Side-chain changes in a minibinder against carboxymuconolactone decarboxylase

The target is carboxymuconolactone decarboxylase from Pseudomonadota: MSSYPVHTIESAPAQSKPVLQQLLQAFGLIPNIAAKMAASPVLINGFIGLFQRVHASSLTEPQIQTLLLTNAVANASEWPVAFHTALALKEGVHPADVDAIRHGILPDDAGLAALSALARTLIEKRGRLAESDQRRFLEAGFSAEQIPFASMSRFRRSSWIATGTF

The starting binder is: NYLFDLLFFFYQDFDKEERKQVKKHLKKKLKKSTDPGRSSDIKILLAFMDKRDSGDSSFDFNMEDFEDQ

Folding the sequences together gives this model.
């Protein structure tokens, strides 16, 4: 039964405990999938660390939500599309640009358009970004360090479940 | 702030007990919240969780509800 193999903070490897504590405080529980990831400190710290680094990056909140909304649309994930629509609007993305992204069209804002195009390209090429794609991103005014955050499109639910069950 | 994006990501894989526990936790935080921004974030998240639990795969947000922030 899945409830019995769930690690507690006490049963987890030492290097996984701090991130599990953060999840417990934030969510009121340790999610079962996070408890499974915790068996590998490299995996759970890397995964949670990616979310932390995206929000600590030079990307603004509107840029982050544009990226996440684009990913949701490209993956045809109706529920995440609705969620990131709401968050993009809350963070000040123009409604017309949000609507464009929801319909697979590039937004009018040049910076958001570049982010949206990169995110879509990463999904279509399964993360294999050509040098020309990277150059276009840099020429739009973004930095190379911002490219890995656009690749969050590769963190599909099924991929993480498969990794965490080894 | 990354925690809301992360929670929404994990929620897609939550079982029935996990969904119940996190909603209870968030409702408790909402009652204790004195920050309107935090209260709004929690309310949005709870609304999406309730909609997902109802099994409604087609979700149409009224964008006008979010223009007045």
């Amino acid at each position: 039964m899945s409830s019995y193999p769930v690690h507690t903070i006490e049963s987890a490897p030492a290097q996984s405990k701090p991130v599990l504590q953060q999840l417990l405080q934030a969510f009121g529980l340790i999610p079962n999938i996070a408890a499974k990831m915790a068996a590998s400190p490299v995996l759970i710290n890397g995964f949670i660390g990616l979310f932390q680094r995206v929000h600590a990056s030079s990307l603004t909140e509107p840029q982050i939500q544009t990226l996440l909304l684009t990913n949701a649309v490209a993956n045809a994930s109706e529920w995440p599309v609705a969620f990131h629509t709401a968050l993009a609007l809350k963070e000040g993305v123009h409604p017309a640009d949000v609507d464009a992204i929801r319909h697979g069209i590039l937004p009018d804002d040049a910076g958001l358009a570049a982010l949206s195009a990169l995110a879509r390209t990463l999904i279509e090429k399964r993360g294999r970004l050509a040098e020309s794609d990277q150059r276009r991103f840099l020429e739009a005014g973004f930095s190379a360090e911002q490219i890995p955050f656009a690749s969050m499109s590769r963190f599909r639910r099924s991929s993480w479940i498969a990794t965490g069950t080894f | 702030n990354y925690l809301f994006d992360l929670l929404f990501f994990f929620y897609q894989d939550f079982d029935k007990e996990e969904r119940k526990q996190v909603k209870k936790h968030l409702k408790k935080k909402l009652k204790k919240s004195t920050d309107p921004g935090r209260s709004s974030d929690i309310k949005i998240l709870l609304a999406f969780m309730d909609k997902r639990d109802s099994g409604d795969s087609s979700f149409d947000f009224n964008m006008e509800d979010f223009e007045d922030q």

All structures and effects described here are model predictions, and none has been tested in an experiment.

What happens when the starting binder, the initial baseline, takes F14W, E18F and S57H?

Result: Predicted binding is far weaker. In the baseline, loop residue F14 rests against target P31, and E18 in helix 2 hydrogen-bonds to target N32. Phenylalanine cannot make those bonds, but the new complex is too uncertain to show what any of the changes does.

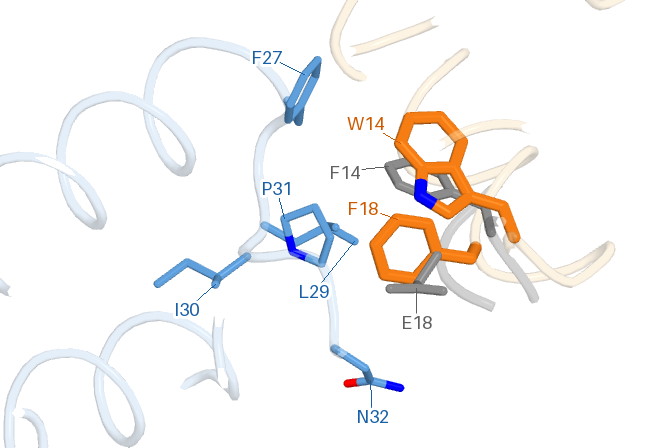
E18F and F14W near target L29, P31 and N32, with old side chains gray, new ones orange and target residues blue. These views use one predicted model apiece and draw its polar contacts as dashes; some don't hold up in repeat predictions, and the text doesn't count them.

How does the baseline respond to F8V, H25A and Q69E?

Result: Predicted affinity is about the same. In helix 1, V8 keeps the phenylalanine's contacts with target W79, P80 and F83. A25 gives up hydrogen bonds to the target backbone at Q25, A26 and G28, though binder K29 gains one to Q25, perhaps compensating. Position 69 stays off the interface. The baseline stands.

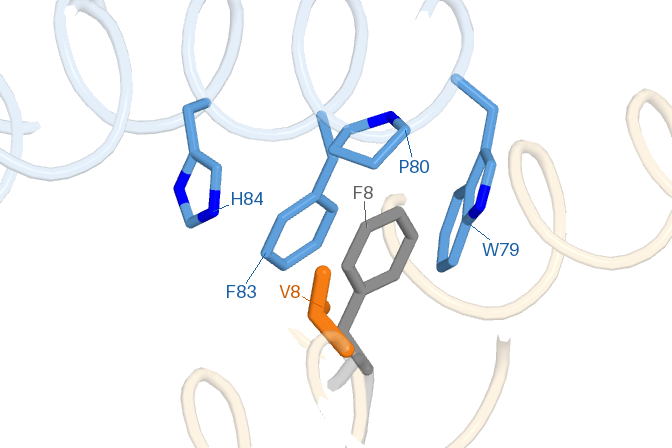
F8V beside target W79, P80 and F83.

What do N1S, Y2W and Q69N do?

Result: The modelled interaction hardly changes, and the baseline is kept. W2 loses the tyrosine's hydrogen bond to target Q52 but adds contact with I48 while still covering F51, Q52 and H55, possibly an even trade. The binder's terminal residues make little or no contact.

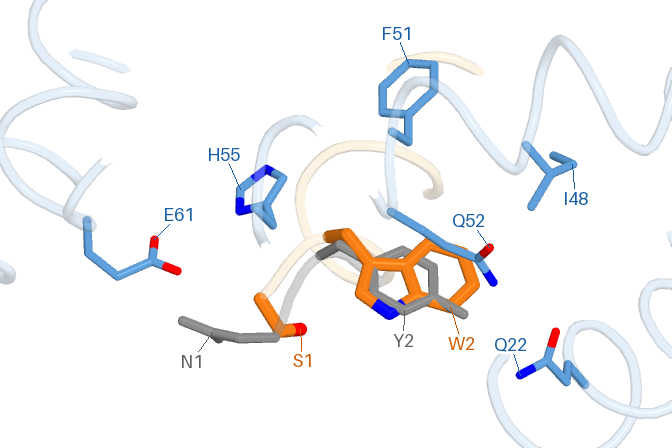
Y2W and N1S near target I48, F51, Q52 and H55.

What follows from L6F with E18D?

Result: Predicted affinity falls, so neither is kept. F6 extends beyond the leucine's partners, target F27, I48 and F51, to L23, A34 and M37. Binder L3 and F10 lose F27, however, suggesting that the ring displaces its neighbours. The shorter D18 holds the backbone of target N32 but loses the bond to its side chain.

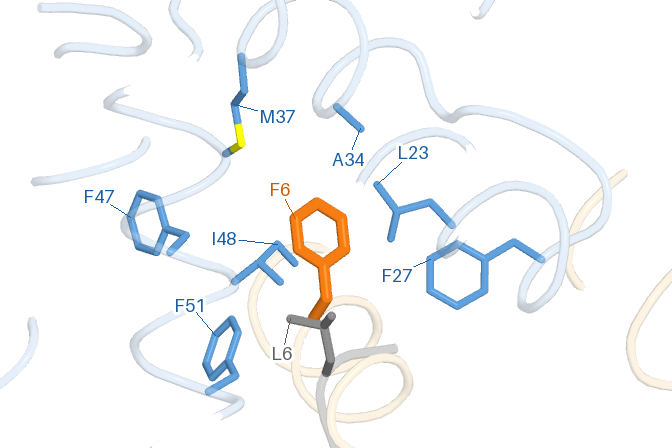
L6F among target L23, F27, I48 and F51.

How do D5E and F9H in helix 1 affect binding?

Result: The modelled interaction gets stronger. E5 keeps the aspartate's hydrogen bond to target H55 and adds one to Q65, plausibly through its longer reach. H9 retains only F51 from the phenylalanine's aromatic partners, target F47, F51 and F155. The separate effects are unknown, and both changes enter the baseline.

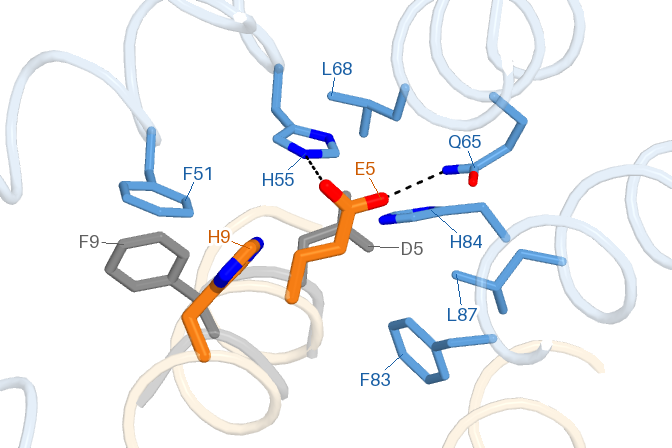
D5E and F9H near target F51, H55 and Q65.

What is the effect of Q12Y and D56E?

Result: The pair is expected to reduce affinity and is dropped. The glutamine only grazes target R157, whereas Y12 lies against both R157 and W79. Loop position 56 remains marginal. Binder H9 loses target F51, and E18 and V22 lose L29, so the added contact may come at the cost of fit elsewhere.

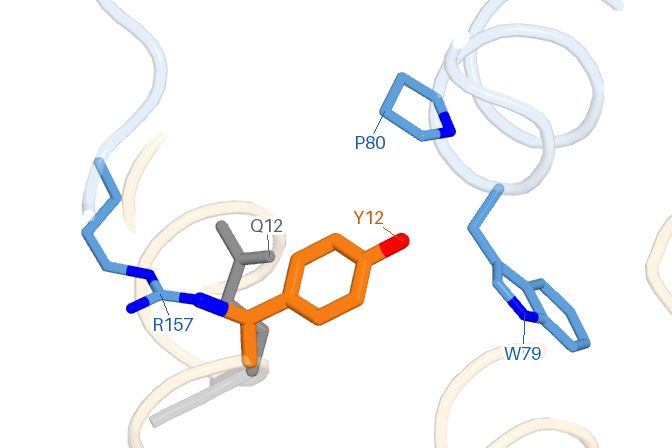
Q12Y beside target W79 and R157.

How does the baseline fare with F14Y and S40K?

Result: Predicted affinity falls sharply, and the baseline stays. Y14 still meets target P31. In helix 3, K40 presses against target K90, which the serine only brushes, bringing positive charges together. That repulsion may contribute, as may binder L6 and V22 losing target F27.

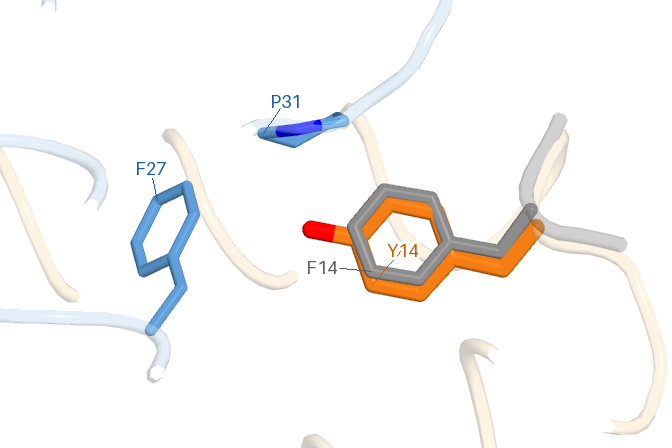
F14Y near target F27 and P31.

What about L7A together with F14W?

Result: Predicted binding is weaker, so both are discarded. A7 still touches target F27, but offers less nonpolar surface than leucine. W14 shifts from target P31 to F27 and L29, and neighbouring binder D15 loses its hydrogen bond to N32. Each design with a larger ring at 14 has lost ground, hinting at limited room, though other changes were always present.

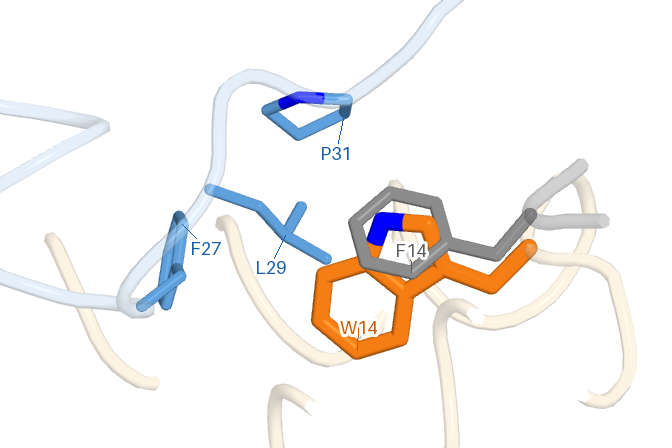
F14W near target F27, L29 and P31.

What comes of F4M, E18K and F59Y?

Result: This set is predicted to diminish binding and is not kept. M4 largely gives up the phenylalanine's contacts with target F83 and L87. K18 stays against target L29 but loses the hydrogen bonds to N32, again suggesting that glutamate suits this site. Loop residue Y59 keeps target W79 and adds A82.

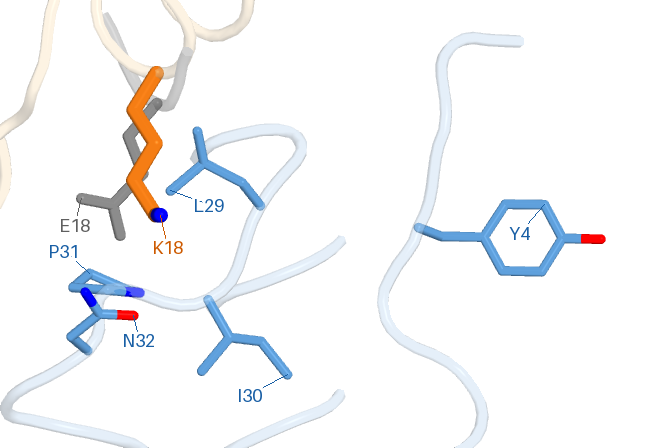
E18K near target L29, P31 and N32.

What happens with E5Y, L7Y and R52H?

Result: The modelled interaction gets much weaker, leaving the baseline in place. Y5 keeps the hydrogen bond to target Q65 and spreads over F51, L68 and H84, but loses the bond to H55. Y7 keeps target F27 and bonds to the A26 backbone. In helix 3, H52 still meets target W79, while binder K51 loses it. These contacts do not readily explain so large a drop.

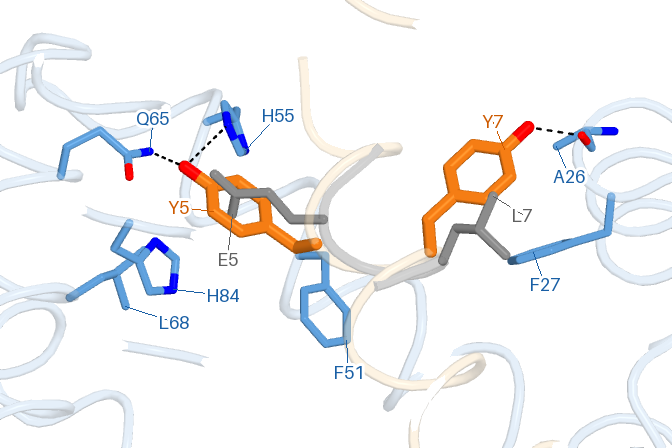
E5Y and L7Y near target A26, F27, H55 and Q65.

How do Y2W, F10L and F14M play out?

Result: Predicted affinity rises, and all three join the baseline. W2 trades hydrogen bonds to target Q22 and Q52 for broader nonpolar contact. L10 leaves the phenylalanine's hydrophobic site, including target F27, I33 and F47, for W160, which binder D13 now touches too. M14 keeps target P31. Since Y2W made little difference in an earlier combination, the slimmer side chains at 10 and 14 are the likelier cause.

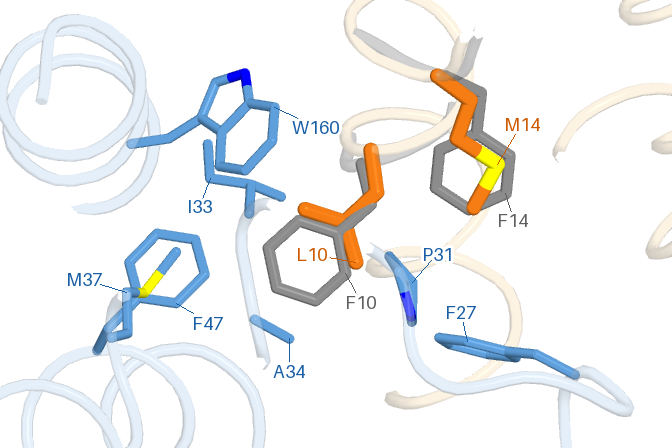
F10L and F14M near target F27, P31, F47 and W160.

What if L10F is combined with E18D and K29L?

Result: Predicted binding is much weaker, and the baseline holds. F10 returns to target F27, I33 and F47, and both it and binder D13 lose W160. D18 makes no hydrogen bonds to target N32. In helix 2, the new leucine only skims target A26, where the lysine rested. Any of these losses could contribute.

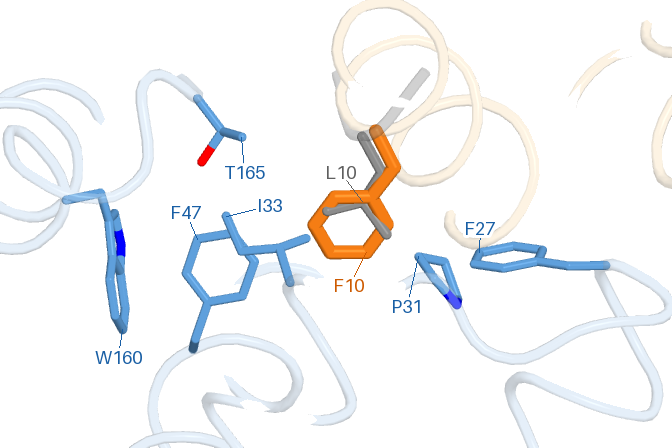
L10F near target F27, I33, F47 and W160.

Where do W2H, D15S and R52H lead?

Result: They are expected to reduce affinity greatly and are dropped. The smaller H2 loses target Q22 and I48, and S15 loses a faint contact with N32. H52 stays against target W79. R52H has now featured in two steep declines, so arginine's length or charge may suit that ring better, though the change is never tested alone.

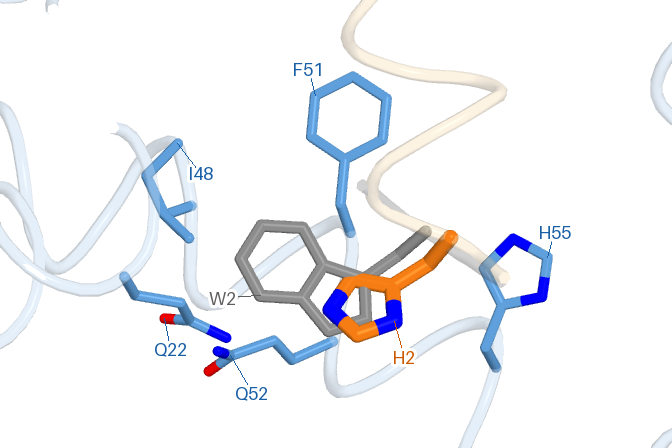
W2H beside target Q22, I48, F51, Q52 and H55.

What do D13L, S40A and N62I bring?

Result: They are predicted to boost binding and become part of the baseline. At the end of helix 1, L13 replaces the aspartate's contact with target W160 with contacts to I33, I161 and A162, nonpolar partners well suited to leucine. A40 settles against target K90 without adding charge, and I62 makes no lasting contact. D13L is a plausible driver, but is not isolated.

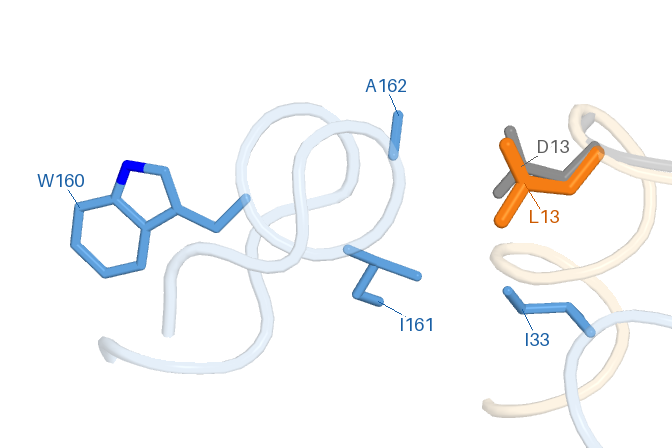
D13L near target I33, W160, I161 and A162.

How does this baseline respond to F48L, R52M and F66I?

Result: The modelled interaction gets weaker, so none is kept. In helix 3, L48 retains target A82 and F83 but loses W79. M52 touches W79 without the arginine's positive charge, and I66 in helix 4 moves closer to target L89. A poorer hold on W79 may be the cost.

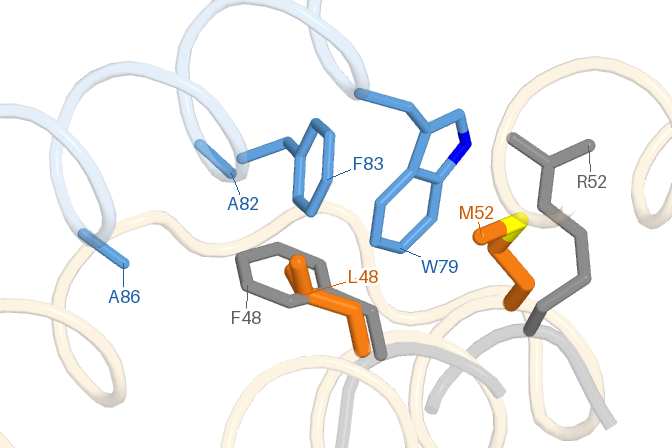
F48L and R52M near target W79, A82 and F83.

What is the outcome of E17G with F48L?

Result: Predicted affinity falls, and the baseline stays. L48 keeps target W79, A82 and F83 this time, but binder I44 loses F83 and L87. Both F48L designs decline, suggesting that an aromatic ring fits better here. Position 17 has no lasting target contact, although glycine could destabilize helix 2.

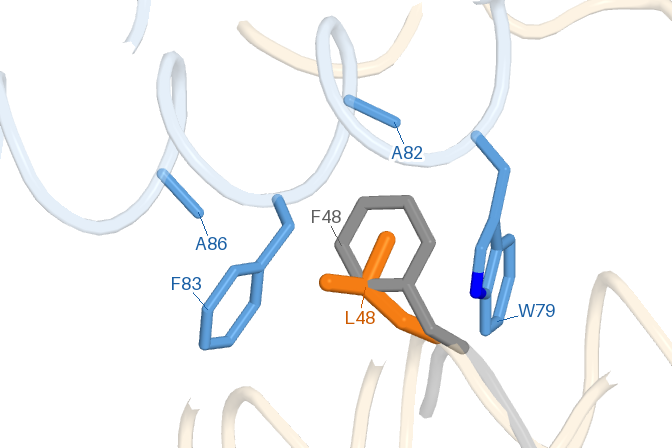
F48L beside target W79, A82, F83 and A86.

The best design carries Y2W, D5E, F9H, F10L, D13L, F14M, S40A and N62I. Its interface is modelled with confidence, and its predicted binding is far stronger than that of the starting binder.

Its sequence is: NWLFELLFHLYQLMDKEERKQVKKHLKKKLKKSTDPGRSADIKILLAFMDKRDSGDSSFDFIMEDFEDQ

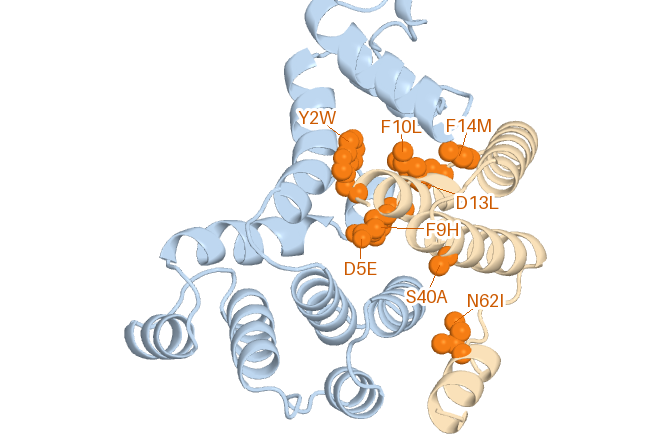
The final complex, with the target pale blue, the binder pale orange and side chains that differ from the start as orange spheres.

The predictions favor a largely nonpolar helix 1, with a large aromatic at 2 against target F51, Q52 and H55, and leucines at 3, 6 and 7 around target F27. They also favor L10 by target F47, L13 by I33 and I161, and flexible M14 by P31. Valine appears tolerated at 8.

The favored polar contacts are binder E5 with target H55, Q65 and R156, H9 with S158, and E18 with N32. Every design that replaces E18 has weaker predicted binding. In helix 3, the models favor F48 and R52 against target W79, and a small, neutral residue at 40 beside target K90, which forms a salt bridge with binder D41.

The predictions argue against larger rings at 14, extra bulk at 5, 6 and 12, histidine at 2 or 52, and lysine at 40. These preferences all come from combined changes, so each is an inference, and added contacts alone do not reliably raise predicted affinity.